Engineer: The target is copper resistance protein CopC from Neokomagataea: MRTKIAILAASFVALSAAPSVQAHAKLLTETPAINASGTAPAQITLNFSEKLVPAFSRVMLKMVSMPGMDMPTPQDVTVKSSVSADGKSLVAVPAEALDAGKYVVEYRAVSVDTHTVKGTYMFTVQ

The starting nanobody is: QVQLVESGGGLVQPGRSLRLSCAASGYLTLNRNVAWYRQAPGKQRELVASIFKSGTLAYADSVKGRFTISRDNGKNTVYLQMNSLKPEDTAVYYCNVRSRGYWGQGTQVTVSS

The two are predicted to dock like this:
């Protein structure tokens, strides 16, 4: 009368095989952090849950305001985007030191599983 | 060695105009983010006008409508047209490439009766 206990163990194995959580690259951390305010960063780093395809993954940066100035349109900030050696980070290095202002980070991350994640967030340089 | 050279300052009466020029020497091109700053005696240097590589213009509220920043890429020169000058515009004016590396020596503007 002990054959019925083995059936419950098979049920847990089926739940552990839900790999759909692994289907997307997720942004895990970023520096500067979302809505952070501080000194000008030397680079912007976005860390993802999966390895990225460098050719299709990029970061763009725009300045959206300057203190005390009337600035009618966001301004593209030239950055060099790259994927880290471990494949899990997007790194953007500004061509010139960032001025004080508010910036929007726009990113596109394509995982090796071919899924695309896009997003935006802001940080402030004082 | 790269230098920024401002010119066109002087002594003028209130309500008059001046045009400042900023020329770069050496290999530096001014087809980039460039700004005019000013510093009055006993005050901190303040941003006056910016021209972005895109051609977008930004102005401080105190000069908007009176000052115009422009660029001539053919002459590698940035200008500041200053109209309706007021005594409070009296300062040394500097152009700056917005990366931290290069400032000029400045040009004096004095607005006095």
């Amino acid at each position: 009368m002990r054959t019925k206990i083995a059936i419950l163990a098979a049920s847990f194995v089926a739940l552990s095989a839900a790999p759909s959580v692994q289907a997307h690259a997720k942004l895990l951390t970023e520096t500067p952090a979302i809505n952070a305010s501080g000194t000008a960063p030397a680079q912007i780093t976005l860390n993802f849950s999966e390895k990225l395809v460098p050719a299709f993954s990029r970061v763009m940066l725009k300045m959206v305001s300057m203190p005390g100035m009337d600035m009618p349109t966001p301004q593209d900030v030239t950055v060099k985007s790259s994927v880290s050696a471990d494949g899990k980070s997007l790194v953007a290095v500004p061509a010139e030191a960032l001025d004080a202002g508010k910036y929007v980070v726009e990113y596109r991350a394509v995982s090796v599983d071919t899924h695309t994640v896009k997003g935006t967030y802001m940080f402030t340089v004082q | 060695q790269v230098q920024l050279v401002e010119s066109g300052g002087g002594l003028v009466q209130p309500g008059r105009s001046l045009r400042l020029s900023c020329a770069a020497s050496g290999y530096l091109t001014l087809n980039r983010n460039v700004a005019w700053y000013r510093q009055a005696p006993g005050k901190q240097r303040e941003l006056v006008a910016s021209i972005f590589k895109s051609g977008t213009l930004a102005y401080a509220d105190s000069v908007k409508g009176r000052f115009t920043i422009s660029r001539d890429n053919g002459k590698n020169t940035v200008y500041l047209q200053m109209n309706s000058l007021k005594p409070e515009d009296t300062a040394v004016y500097y152009c700056n490439v917005r990366s931290r590396g290069y400032w000029g020596q400045g040009t004096q503007v004095t607005v006095s009766s």

Analyst: All structures and binding effects here are model predictions, so experiments could show something different.

Engineer: The first trial is Phe52Leu, numbering sequentially along each chain. Phe52, in the binder's CDR2, rests against the target's Met66, Met71 and Gln75. Would this swap strengthen binding?

Analyst: No, binding is predicted to weaken, and the variant has no reliable placement on the target. Leucine is still hydrophobic, but it probably cannot replace the broad aromatic face that methionines pack against so well.

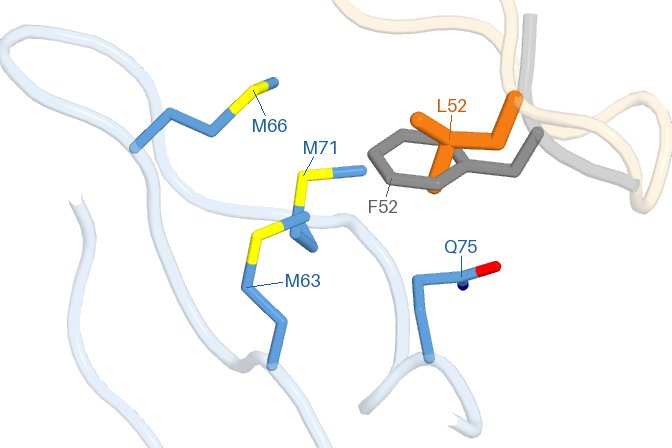
Phe52Leu near target Met63, Met66, Met71 and Gln75, with the old side chain gray, the new one orange and target residues blue. Throughout, dashed lines are the polar contacts of just the one model drawn; some don't hold up in repeat predictions, and the text doesn't count them.

Engineer: Thr56 in CDR2 touches the target's Pro72 and Gln75, and hydrogen-bonds to the latter. Would Thr56Ser be a gain or a loss?

Analyst: Neither, by prediction, so threonine stays. Serine keeps the hydrogen bond but gives up the packing, which suggests that threonine's methyl group contributes little.

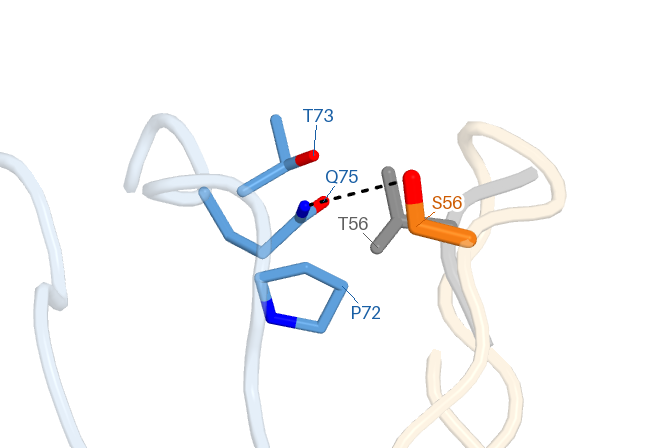
Thr56Ser beside target Pro72, Thr73 and Gln75.

Engineer: Leu57 in CDR2 only grazes the target's Asp70 and Pro72. Is Leu57Phe predicted to improve on the parent sequence, our best so far?

Analyst: No, it is a step backward, with no dependable bound arrangement. Leucine's faint contacts don't explain that, though a bulky ring might disturb the surrounding loop.

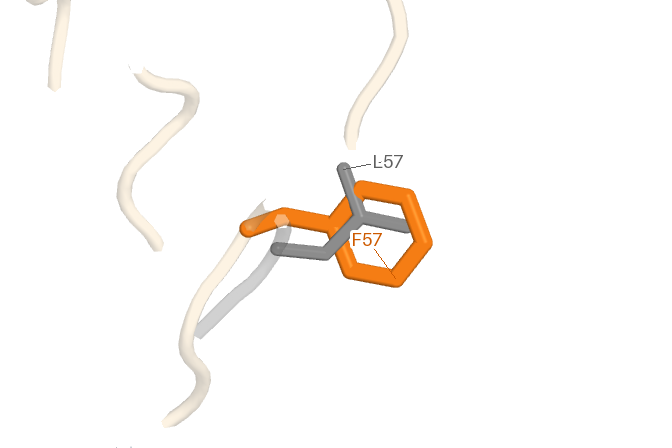
Leu57Phe in the binder, with no target residue close enough to show.

Engineer: Ser50 in CDR2 scarcely reaches the target's Met66 and Met69. If the binder carried Ser50Asn, would it bind more strongly?

Analyst: Yes, predicted binding gets stronger, and Asn50 joins the parent sequence. Asparagine settles against target Met66, so its extra reach probably fills space that serine leaves open.

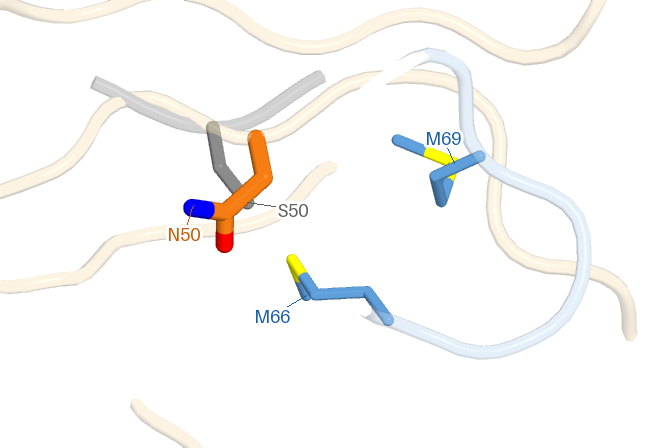
Ser50Asn with target Met66 and Met69.

Engineer: Back to binder Thr56, with its packing on target Pro72 and Gln75 and its hydrogen bond to Gln75. Is Thr56Asp a gain or a loss?

Analyst: Neither one in the prediction, and it is not kept. Aspartate holds both interactions with Gln75 and touches target Thr73 in place of Pro72, while binder Ala58 gains contact with target Met71. This looks like an even exchange.

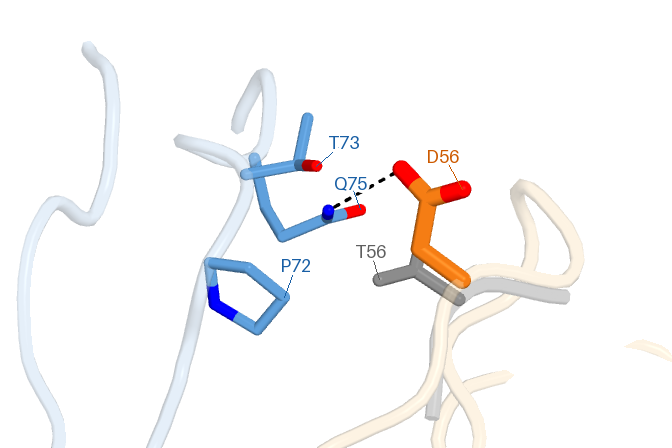
Thr56Asp alongside target Pro72, Thr73 and Gln75.

Engineer: This trial pairs Asn33Arg in CDR1 with Ser99Arg in CDR3. Asn33 brushes the target's Asp99, while binder Ser99 hydrogen-bonds to target Glu96 and lies against Glu96 and Ala97. Is the pair a predicted improvement?

Analyst: No, a step backward. Arg33 forms a salt bridge with target Asp99, and Arg99 leaves serine's partners to touch that same aspartate. Binder Arg98 loses its packing and salt bridge there. Three arginines may be too crowded around one carboxylate, but neither swap can be blamed alone.

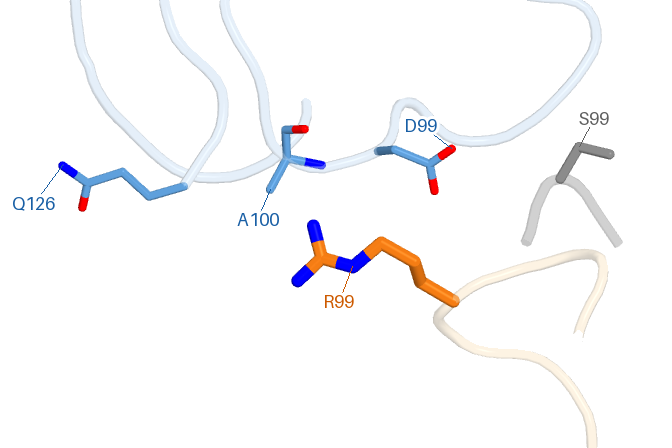
Ser99Arg near target Asp99, Ala100 and Gln126, with the old binder laid onto the new pose.

Engineer: Arg32 in CDR1 forms a salt bridge with target Glu96. Arg98 in CDR3 forms one with target Asp99 and also packs against it. Would Arg32Lys with Arg98Lys strengthen binding?

Analyst: No, it is expected to weaken instead. Lys32 has no lasting target contact, and Lys98 touches Asp99 without a salt bridge. Keeping the charge is apparently not enough. Arginine's longer reach and forked tip may matter at one site or both, which this pair cannot distinguish.

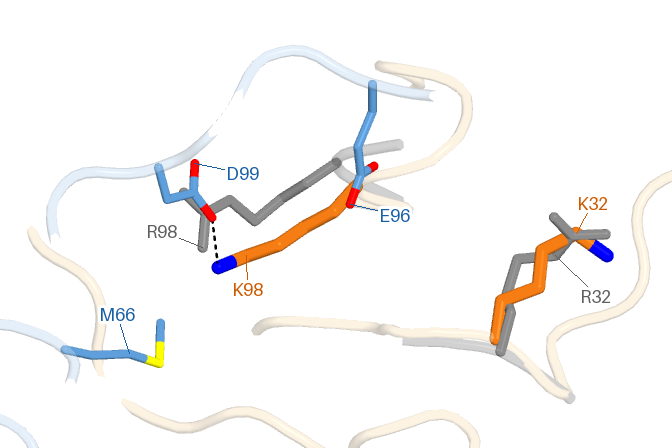
Arg32Lys and Arg98Lys with target Met66, Glu96 and Asp99, the old binder overlaid on the new pose.

Engineer: Would Leu57Pro be a gain or a loss, given that this CDR2 leucine just skims target Asp70 and Pro72?

Analyst: A predicted gain, so Pro57 is carried forward with Asn50. Proline touches those residues just as lightly, and binder Thr56 even loses its hydrogen bond to target Gln75, so contacts don't account for the result. Proline restricts the backbone and may hold CDR2 in a suitable shape.

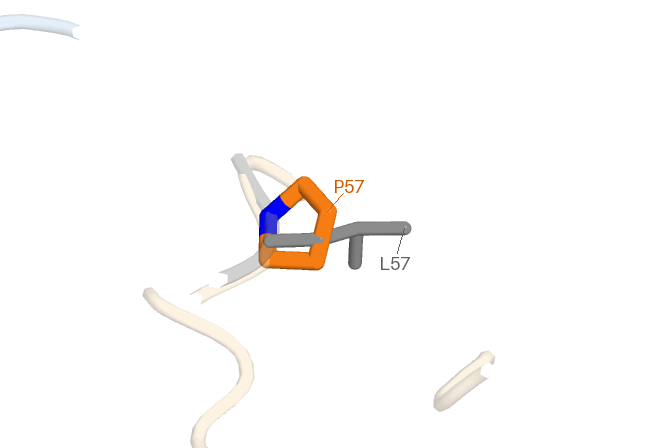
Leu57Pro in the binder, with no target residue near enough to draw.

Engineer: Binder Phe52 now sits against target Met63 as well as Met66, Met71 and Gln75. Is Phe52His predicted to improve on the parent sequence?

Analyst: No, it is a large step backward, and no trustworthy complex emerges. Histidine has a flat ring too, but a smaller, more polar one, which probably suits three methionines poorly.

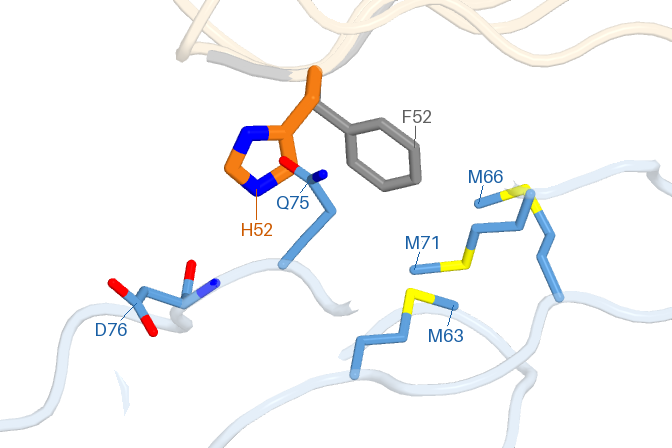
Phe52His laid onto the earlier design's pose, among target Met63, Met66, Met71, Gln75 and Asp76.

Engineer: Arg98Pro replaces the CDR3 arginine that packs and forms a salt bridge with target Asp99. Would binding get stronger?

Analyst: No, modelled binding stays about the same, and the parent sequence keeps arginine. Proline still touches Asp99 but cannot pair with its charge. Either the salt bridge adds little, or proline's rigidity compensates for it.

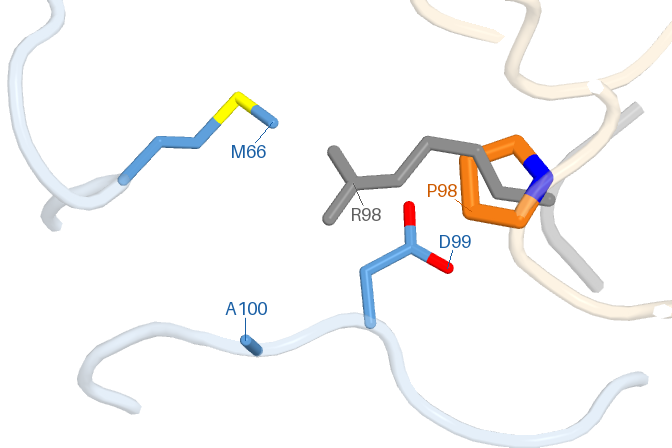
Arg98Pro with target Met66, Asp99 and Ala100.

Engineer: Phe52Gln removes the binder's ring from target Met63, Met66, Met71 and Gln75. A gain or a loss?

Analyst: A large predicted loss, leaving the binder's position uncertain. Glutamine is flexible and polar, and methionines likely offer its amide little in return for leaving water.

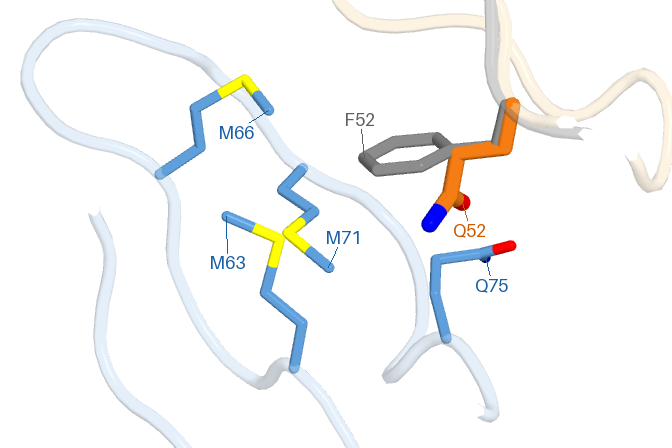
Phe52Gln overlaid on the earlier design's pose, with target Met63, Met66, Met71 and Gln75.

Engineer: In the current parent sequence, Asn33 in CDR1 hydrogen-bonds to target Asp99. Is Asn33Leu an expected improvement?

Analyst: No, a step backward. Leucine hardly contacts Asp99. It is close to asparagine in size, but its side chain cannot donate a hydrogen bond, which probably makes it a poorer neighbor for a carboxylate.

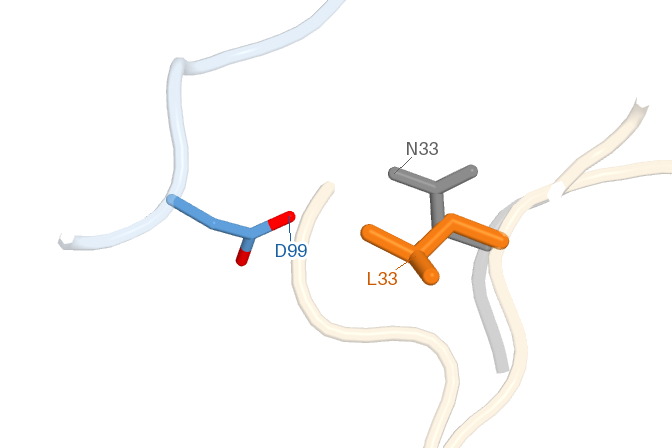
Asn33Leu next to target Asp99.

Engineer: Phe52Leu comes up again, now with Asn50 and Pro57 present and the ring contacting target Met63, Met66, Met71 and Gln75. Would it strengthen binding here?

Analyst: No, computed binding weakens greatly, again without a credible placement. The drop is larger than on the starting nanobody, perhaps because the ring now has more packing to lose. Hydrophobicity alone seems insufficient in either setting.

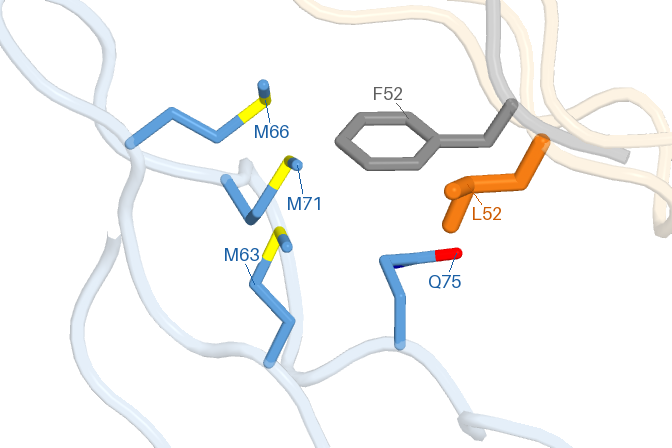
Phe52Leu amid target Met63, Met66, Met71 and Gln75.

Engineer: Binder Pro57 makes only glancing contact with target Asp70 and Pro72. Would Pro57His be a gain or a loss?

Analyst: A loss, as modelled. Histidine's contacts are equally faint, but binder Phe52 no longer packs against target Met63. That fits the idea that position 57 acts indirectly, through the shape of CDR2.

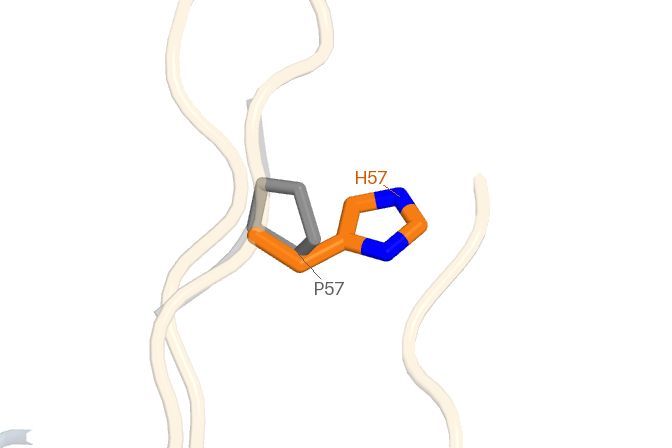
Pro57His in the binder, with no target residue within drawing range.

Engineer: This trial combines Thr56Asp and Arg98Gln. Binder Thr56 now leans on target Pro72 and Gln75 without a hydrogen bond, and Arg98 has its packing and salt bridge with target Asp99. Is the variant predicted to be an improvement?

Analyst: Yes, an improvement, and both swaps enter the parent sequence. Asp56 packs against Gln75 and restores the hydrogen bond, while Gln98 touches Asp99 without a salt bridge. Aspartate may be worth more now than in its earlier neutral trial, when threonine still made that bond. Neither swap is isolated in this background, though, so the credit belongs to the pair.

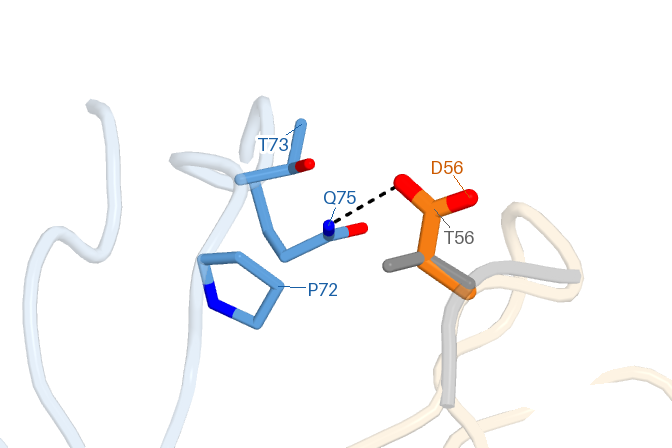
Thr56Asp near target Pro72, Thr73 and Gln75.

Engineer: Gln98 in CDR3 rests on target Asp99. If the binder carried Gln98Ile, would binding get stronger?

Analyst: No, it is predicted to weaken sharply. Isoleucine still packs against Asp99, so the contacts leave this unexplained. Since nonpolar proline is tolerated here in an earlier trial, isoleucine's branched shape is a likelier culprit than lost polarity alone.

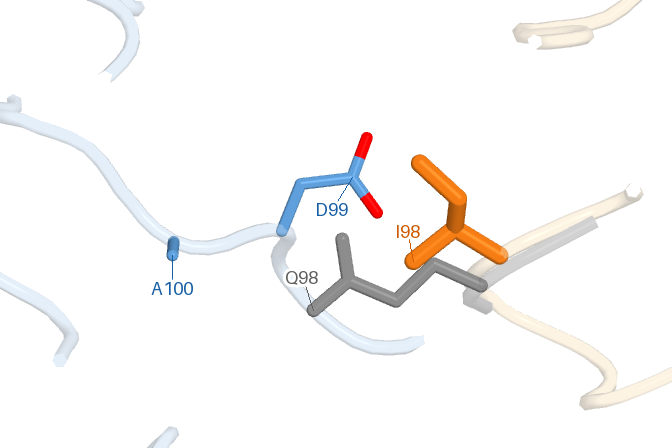
Gln98Ile beside target Asp99 and Ala100.

Engineer: In CDR2, Asn50 touches target Met66, and Asp56 packs and hydrogen-bonds with target Gln75. Would Asn50Ser with Asp56Val be a gain or a loss?

Analyst: A large loss in predicted binding. Ser50 only grazes target Met66 and Met69, and Val56 lies against Pro72 and Gln75 with no hydrogen bond. Binder Ala58 loses target Met69, while binder Ser99 stops packing against target Glu96 and gains a backbone hydrogen bond to target Asp99. Undoing the helpful Ser50Asn probably contributes, but valine's share is unknown.

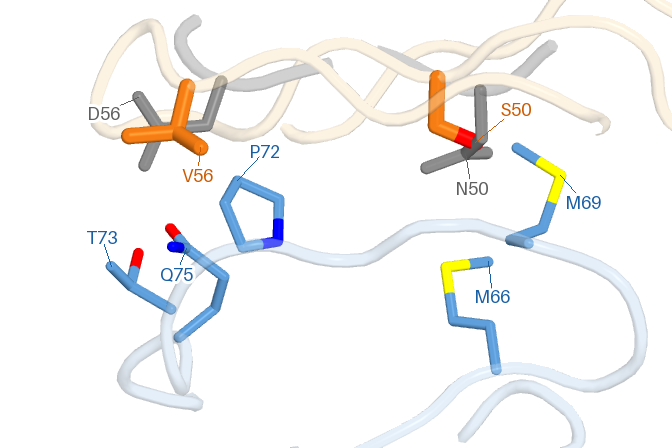
Asn50Ser and Asp56Val with target Met66, Met69, Pro72, Thr73 and Gln75.

Engineer: Asn50Gln lengthens the binder side chain that meets target Met66. Is it predicted to improve on the parent sequence?

Analyst: No, a step backward. Glutamine keeps the Met66 contact and adds a hydrogen bond to target Asp99, so contacts alone don't explain it. Fitting a longer, more flexible chain may cost more than the bond returns.

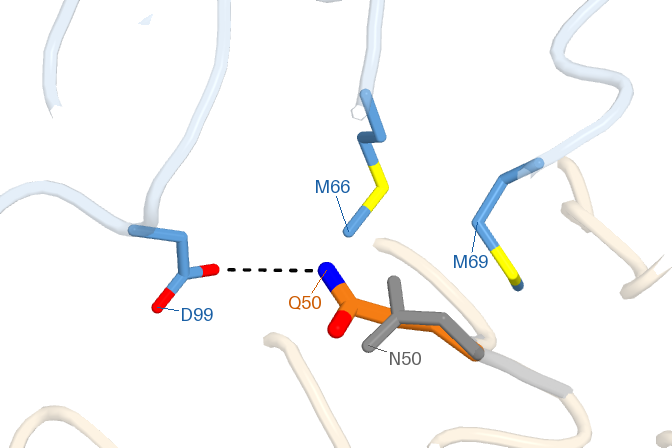
Asn50Gln near target Met66, Met69 and Asp99.

Engineer: Which design is best overall?

Analyst: The one carrying Ser50Asn, Thr56Asp, Leu57Pro and Arg98Gln. It is predicted to bind far better than the start, with a confidently modelled interface. Its sequence is: QVQLVESGGGLVQPGRSLRLSCAASGYLTLNRNVAWYRQAPGKQRELVANIFKSGDPAYADSVKGRFTISRDNGKNTVYLQMNSLKPEDTAVYYCNVQSRGYWGQGTQVTVSS

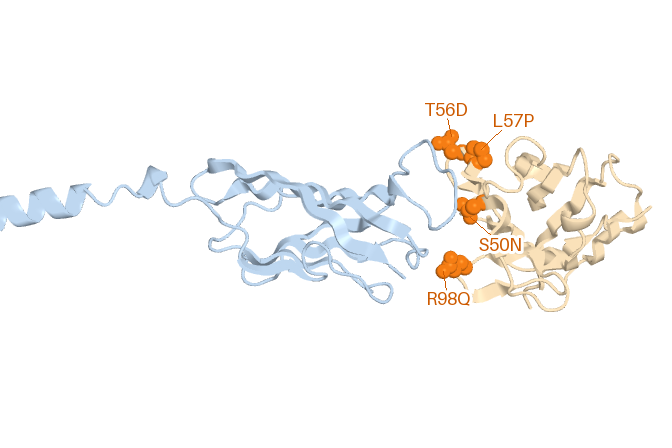
The whole final complex, with the target pale blue, the binder pale orange and side chains that differ from the start as orange spheres.

Engineer: What does this target want from a binder?

Analyst: Above all, the predictions favor phenylalanine at binder position 52, against the target's Met63, Met66, Met71 and Gln75. Around it they favor a compact amide at 50 to reach target Met66, and proline at 57, probably for loop shape. Aspartate at 56, hydrogen-bonded to target Gln75, is favored jointly with glutamine at 98.

On the target's acidic side, the preferred design meets Glu96 with binder Arg32 and Ser99, and gives target Asp99 a hydrogen bond from Asn33. A salt bridge from position 98 appears optional. Binder Leu47 and Ala58 also cover target Met69, Ser54 bonds to target Gln75, and Lys64 and the backbone of Tyr59 hold target Asp70, though no swap tests these.

The predictions argue against smaller or polar replacements at 52, aromatic rings at 57, serine or glutamine at 50, leucine at 33 and isoleucine at 98. They also disfavor paired arginines at 33 and 99, and paired lysines at 32 and 98.